Interviewer: How does a nanobody grip a small helical surface where greasy side chains lie among charged ones?

Designer: It has to cover the nonpolar parts without stranding a charge away from water or a partner. Our target is a helix-turn-helix domain-containing protein from Paenibacillus. All structures and binding effects here are computed and would need testing by experiment.

Interviewer: These are the sequences, numbered sequentially rather than by an antibody scheme.

Target: MDFNEYTLHCKLDNILKEHGISVLKLSKEIGHRRTTIMELMHNTTMEKKKISAALIMKLCLYFDLSHNDLFEVRRKV

Starting nanobody: QVQLQESGGGSVQAGGSLTLSCAASGYTAIIIRSGWFRQAPGKENEGVAAIRRINGRTTYADSVKGRFTISRDNAKDTVYLRMNSLKPEDTAIYYCASRPPGGRAFDGYAYWGQGTQVTVSS

Backbone model:
Amino acid sequence: MDFNEYTLHCKLDNILKEHGISVLKLSKEIGHRRTTIMELMHNTTMEKKKISAALIMKLCLYFDLSHNDLFEVRRKV
Amino acid sequence: QVQLQESGGGSVQAGGSLTLSCAASGYTAIIIRSGWFRQAPGKENEGVAAIRRINGRTTYADSVKGRFTISRDNAKDTVYLRMNSLKPEDTAIYYCASRPPGGRAFDGYAYWGQGTQVTVSS
Repeated sequence: MDFNEYTLHCKLDNILKEHGISVLKLSKEIGHRRTTIMELMHNTTMEKKKISAALIMKLCLYFDLSHNDLFEVRRKV
Repeated sequence: QVQLQESGGGSVQAGGSLTLSCAASGYTAIIIRSGWFRQAPGKENEGVAAIRRINGRTTYADSVKGRFTISRDNAKDTVYLRMNSLKPEDTAIYYCASRPPGGRAFDGYAYWGQGTQVTVSS
């Protein structure tokens, strides 16, 4: 298994668009920095990113998700 | 705001079927989970079925598993409860409800319909 052939993709951008929730509203309601939320939305630096368990929990509770709804493993292009 | 309106209730003999509908209007994009609840006379409100908008995952009360099916038509903003093999103990007022993201409603449903009566005679 070559783990470097894969990346973790965050689906948060689609979830925000689906429900009409702004980054500002989400940041205020879950108590988390807008910068971190935007990095997840754009999937920037995912190969080196550390994502706190607390942030994952907050997003899943806020949107009623399991972790599989929020993240997926994709093969790199 | 979201408004919910149930329809499809009525009277049926035991073993029969009914399909309830719940039409949503207003800012329906905010809805993340839709559910059906029921309240029989002298009993507490009981969750019957729920469907999640994002992944379509469904959950059911044990008493209705295999008999009831919740579904959603995204184009119509409508949720359905198909009830088969009805029993007299299914007699209740059925409410649809919807849950928005976050806030005070993390675990609770913030929007409720007026209810529709389902009566199952033996």

The starting design has no reliable placement on the target. What comes of A to K at position 29, I to Y at 54 and F to Y at 106?

Designer: The candidate ranks better and becomes the parent, the design that further substitutions build on. In CDR1, K29 rests against target H19 and hydrogen-bonds to it through its own backbone. In CDR2, Y54 covers target I15, H19 and L65 and also hydrogen-bonds to H19, so tyrosine plausibly suits this partly polar patch. Y106, in CDR3, only grazes target L61. The three arrive together, so none gets sole credit.

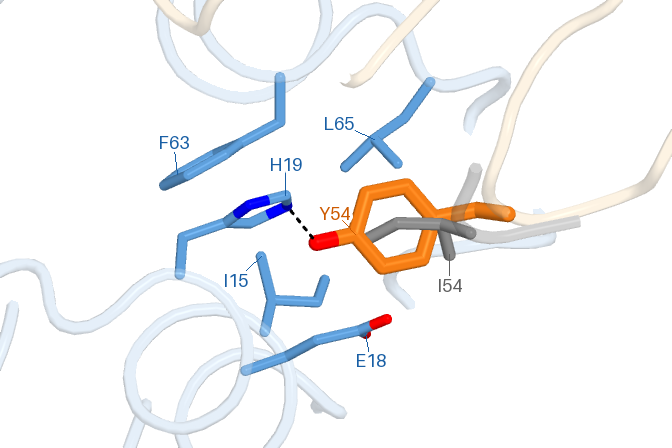
I to Y at position 54 near target I15, H19 and L65, with the old side chain gray, the new one orange and target residues blue. Only one of the repeated predictions is pictured each time, with dashes for its possible hydrogen bonds; the description keeps to bonds found in a majority of the models.

Interviewer: Next are I to F at position 32, Y to L at 54, R to E at 57 and G to L at 103.

Designer: It ranks far worse, with no dependable pose. The parent's I32 fits against target H19, F63 and D64, where a ring may be too bulky, and leucine cannot make Y54's hydrogen bond. Binder positions 57 and 103 had little or no contact to lose.

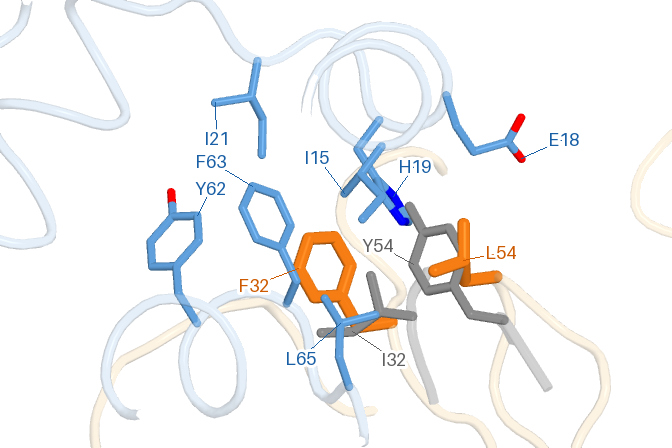
I to F at position 32 and Y to L at 54, with target I15, H19, F63 and L65.

Interviewer: What about I to S at position 30, I to V at 32, P to Y at 101 and R to K at 104?

Designer: Predicted affinity increases, and all four carry forward. Y101 keeps proline's contacts with target I21, Y62 and F63 and adds H19, suggesting that a broad ring fits this largely aromatic surface. V32 holds target F63 and D64 but lets go of H19. S30 and K104 make no lasting contact, while binder R57 gains a hydrogen bond to target S66.

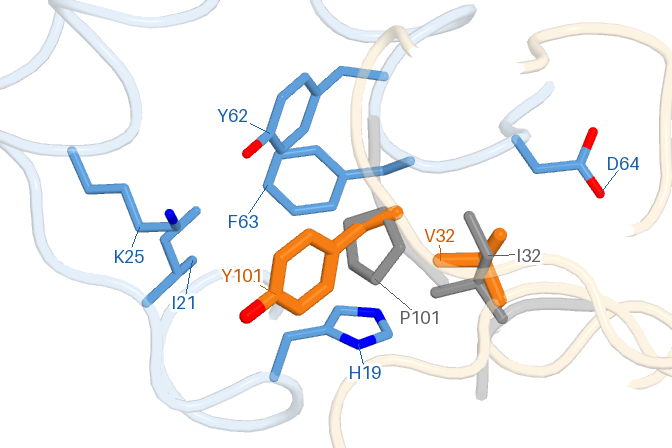
P to Y at position 101 and I to V at 32, with target H19, I21, Y62, F63 and D64.

Interviewer: And S to T at position 34, A to G at 105 and G to E at 108?

Designer: The ranking is essentially unchanged, so the parent stays. None of these positions steadily touches the target, before or after. Elsewhere, binder R53 settles against target E18 and Y54 hydrogen-bonds to target H19, without evident benefit.

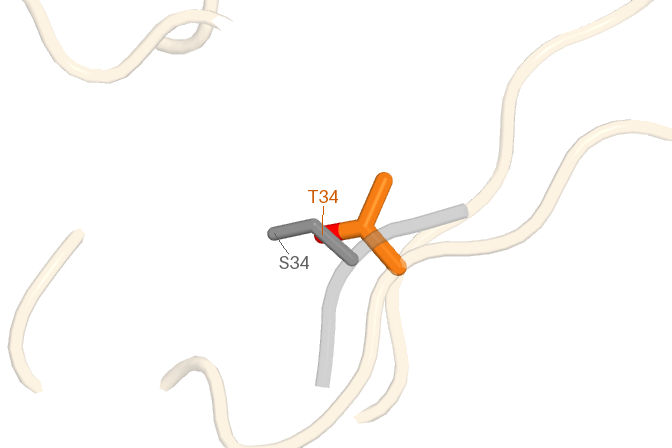
S to T at position 34, with no target residue close enough to draw.

Interviewer: Take S to Q at position 30, V to M at 32, G to F at 102 and Y to F at 106.

Designer: Predicted affinity decreases sharply, and the placement becomes uncertain. In the parent, G102 forms a backbone-to-backbone hydrogen bond with target Y62, a close approach that a large side chain could obstruct. Methionine might also crowd V32's spot by target F63, and position 106, beside target L61, loses its hydroxyl.

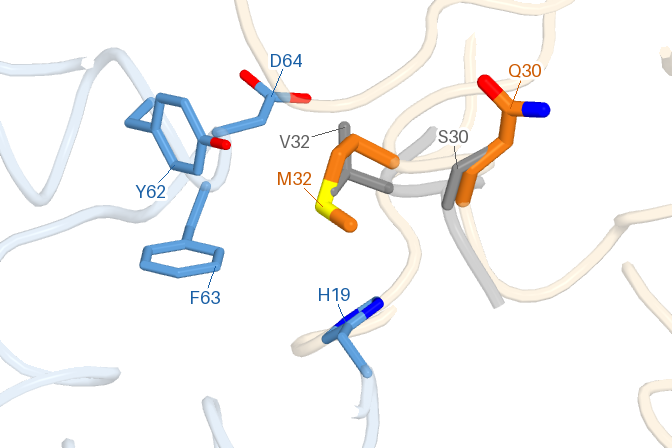
V to M at position 32 and S to Q at 30, with target H19, Y62, F63 and D64.

Interviewer: How do Y to W at position 27, S to I at 30, R to K at 52 and G to P at 102 fare?

Designer: Far worse than the parent, with no convincing pose. R52 had a salt bridge with target D64, and lysine keeps the charge but lacks arginine's flat, multi-donor tip. Proline removes the amide hydrogen and flexibility at 102, next to target Y62. Either could matter, whereas binder positions 27 and 30 were peripheral.

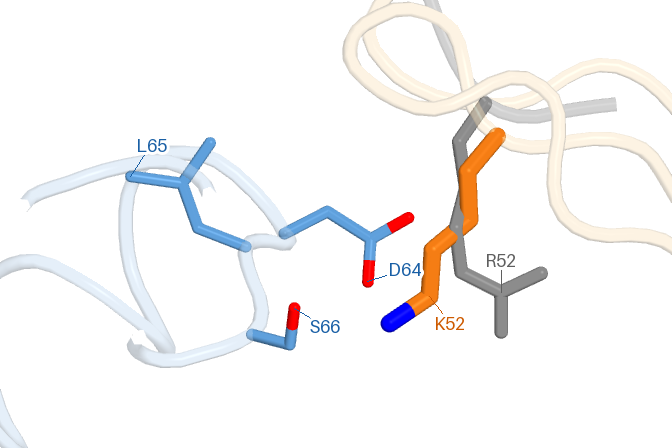
R to K at position 52, with target D64, L65 and S66.

Interviewer: Suppose we make V to E at position 32, R to K at 53, R to L at 57 and Y to M at 106.

Designer: That candidate also ranks much worse and finds no settled position. Glutamate would put a negative charge beside target F63 and D64, probably a poor match for both. Leucine cannot replace R57's hydrogen bond to target S66. The substitutions also alter R53's salt bridge partner role with target E18 and remove Y106's ring from target L61.

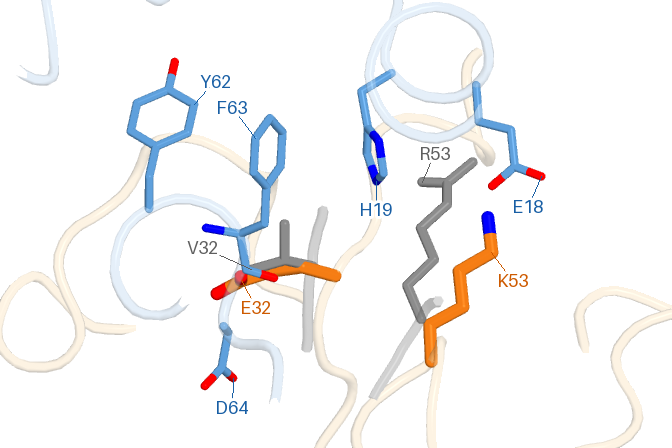
V to E at position 32 and R to K at 53, with target E18, H19, F63 and D64.

Interviewer: Then K to N at position 29, R to Y at 53 and Y to F at 101?

Designer: Predicted affinity decreases. N29 retains the backbone hydrogen bond to target H19 but loses lysine's packing there, and Y53 gives up the salt bridge to target E18 with nothing in return. F101 touches the same target residues as tyrosine, so the ring seems sufficient for those contacts.

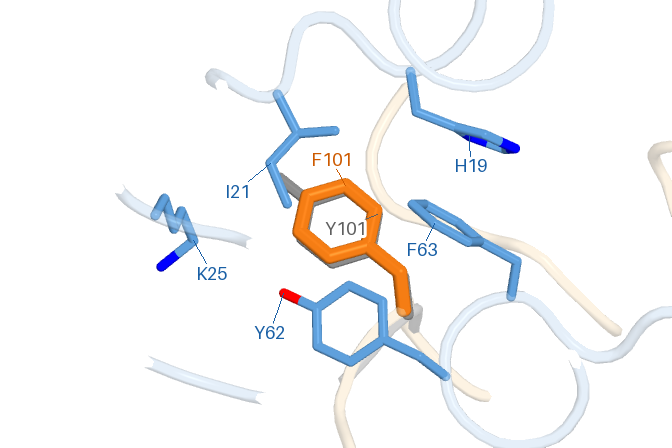
Y to F at position 101, with target H19, I21, Y62 and F63.

Interviewer: What follows from S to T at position 34, R to S at 53 and N to S at 55?

Designer: This one ranks better and is the new parent. Surprisingly, R53's salt bridge to target E18 and N55's hydrogen bond to target D69 both disappear, and the serines merely brush the target. Binder Y54 now leans on target E18, and R57 pairs with target D69. Smaller neighbors may let those two settle, while T34 stays out of contact. The lost salt bridge is evidently dispensable, so it may not explain the previous decline.

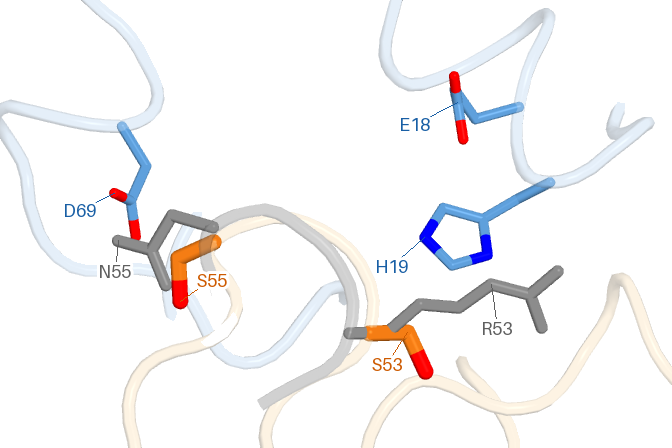
R to S at position 53 and N to S at 55, with target E18, H19 and D69.

Interviewer: Consider Y to F at position 54, R to K at 57 and R to G at 99.

Designer: The ranking is far worse, and no trustworthy pose remains. Glycine cannot supply R99's hydrogen bond to the backbone of target L61. Lysine may pair differently with target D69, and position 54 loses its hydroxyl amid target I15, E18, L65 and D69. The effects cannot be separated.

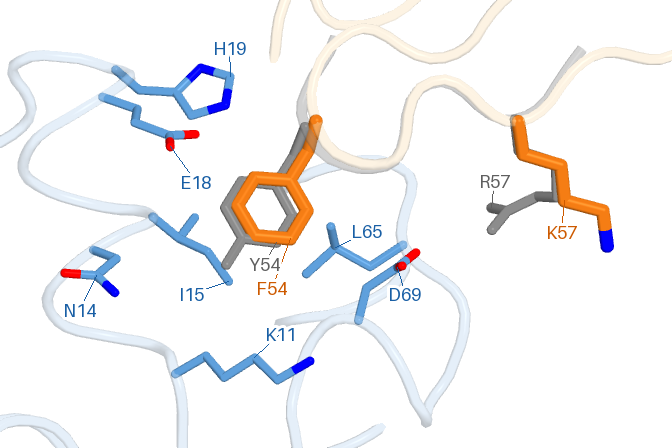
Y to F at position 54 and R to K at 57, with target I15, E18, L65 and D69.

Interviewer: And Y to F at position 54 with R to S at 99 and G to A at 102?

Designer: Predicted affinity decreases steeply, and the nanobody docks differently. F54 moves to target L61 and Y62. A102 meets target L61 and D64, where glycine had skimmed target E29 and Y62, and S99 loses the backbone hydrogen bond. Both this candidate and the last change Y54 and R99, hinting that at least one helps hold the orientation.

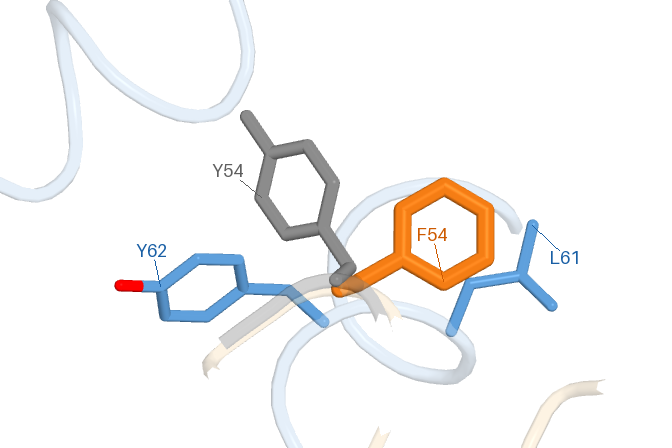
Y to F at position 54, with target L61 and Y62 and the old binder laid onto the new pose.

Interviewer: What happens with R to I at position 52, Y to D at 54 and Y to W at 101?

Designer: It ranks far worse, without a credible placement. Isoleucine cannot form R52's salt bridge to target D64. Aspartate replaces a ring with a negative charge near target E18 and D69, which likely repel it. Tryptophan may be too large for Y101's site, though its companions could account for the decline.

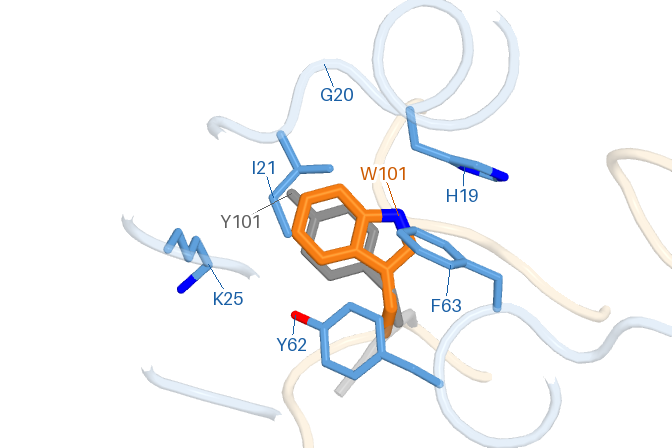
Y to W at position 101 near target H19, I21, Y62 and F63, with the variant laid onto the earlier pose.

Interviewer: How about R to I at position 57, Y to R at 101 and Y to W at 106?

Designer: There is a large decrease in predicted affinity. R101 still lies along target I21, Y62 and F63 and hydrogen-bonds to the H19 backbone, but it brings positive charge close to target K25. I57 loses the salt bridge to target D69, and W106 loses tyrosine's contact with target L61 and hydrogen bond to D64. Even the untouched binder R52 parts from target D64, suggesting broad damage to the pairing with these acids.

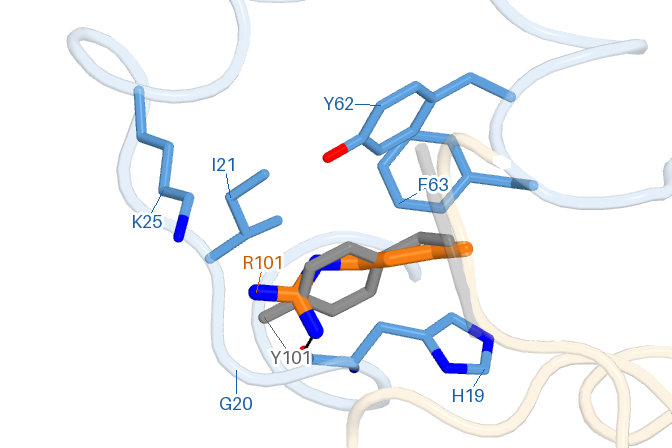
Y to R at position 101, with target H19, I21, K25, Y62 and F63.

Interviewer: Now S to R at position 53, Y to W at 101 and G to P at 102.

Designer: Much worse in rank, and the pose is unresolved. Arginine at 53 was compatible with earlier parents, so I suspect the CDR3 pair. A larger ring beside a rigid proline may no longer fit against target I21, Y62 and F63.

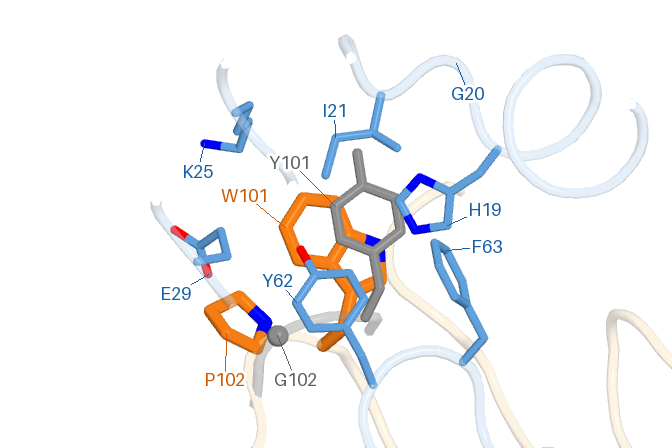
Y to W at position 101 and G to P at 102, with target I21, E29, Y62 and F63.

Interviewer: What of A to G at position 105, G to E at 108 and A to D at 110?

Designer: The candidate ranks better and takes over as parent. None of these CDR3 residues touches the target steadily in either design, so contacts do not explain it. The first two appeared earlier without benefit, but on a different parent, so we cannot single out D110.

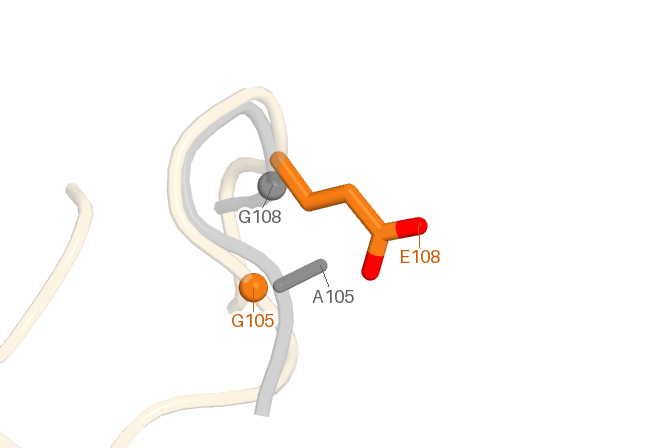
A to G at position 105 and G to E at 108, with no target residue within drawing range.

Interviewer: And S to L at position 53, R to W at 99 and Y to V at 101?

Designer: Predicted affinity decreases greatly, leaving no clear binding mode. Valine is probably too short to span target H19, I21, Y62 and F63 as Y101 does. Tryptophan is unlikely to reproduce R99's reach to the backbone of target L61. S53 had only a glancing contact with target H19.

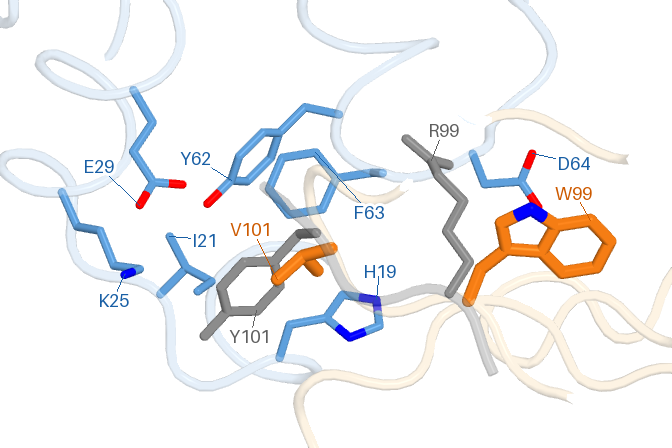
Y to V at position 101 and R to W at 99, with target H19, I21, Y62 and F63.

Interviewer: What about R to L at position 33, Y to L at 54, R to I at 57 and G to R at 102?

Designer: It ranks far worse and adopts another pose. The salt bridges from R33 to target D64 and R57 to target D69 vanish. L54 shifts to target L61 and Y62, I57 lands on target H19, I21 and F63, and R102 finds no partner. The new greasy contacts apparently do not make up for what is lost.

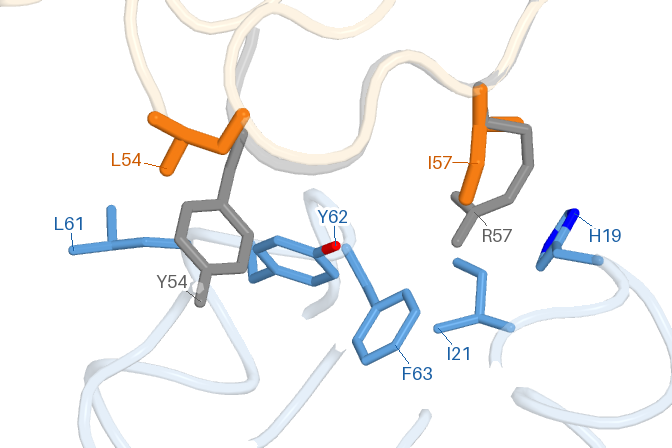
Y to L at position 54 and R to I at 57 near target I21, L61, Y62 and F63, with the old binder laid onto the new pose.

Interviewer: Which design comes out best overall?

Designer: The parent that gained G105, E108 and D110. It ranks far better than the start, with moderate confidence in its predicted interface.

Final nanobody: QVQLQESGGGSVQAGGSLTLSCAASGYTKSIVRTGWFRQAPGKENEGVAAIRSYSGRTTYADSVKGRFTISRDNAKDTVYLRMNSLKPEDTAIYYCASRPYGGKGYDEYDYWGQGTQVTVSS

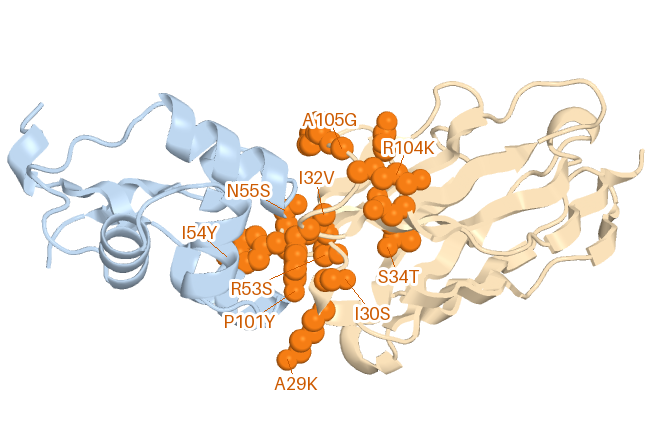
The final complex, with the target pale blue, the binder pale orange and side chains that differ from the start as orange spheres.

Interviewer: So what does this target want from a binder?

Designer: The predictions favor tyrosines on its exposed nonpolar patches and arginines at its aspartates. Binder Y101 covers target H19, I21, Y62 and F63, while Y54 covers target I15, E18, L65 and D69. Binder R33 and R52 pair with target D64, and R57 with target D69. Around these, a compact V32 fits beside target F63, K29 meets target H19, R99 reaches the target L61 backbone, and Y106 hydrogen-bonds to target D64. Small serines suit binder positions 53 and 55.

Since substitutions always come in groups, the cautions are inferences. The predictions argue against replacing glycine at binder position 102, adding bulk at 32, putting acids at 32 or 54, bringing positive charge toward target K25, and trading the contacting arginines for hydrophobic side chains.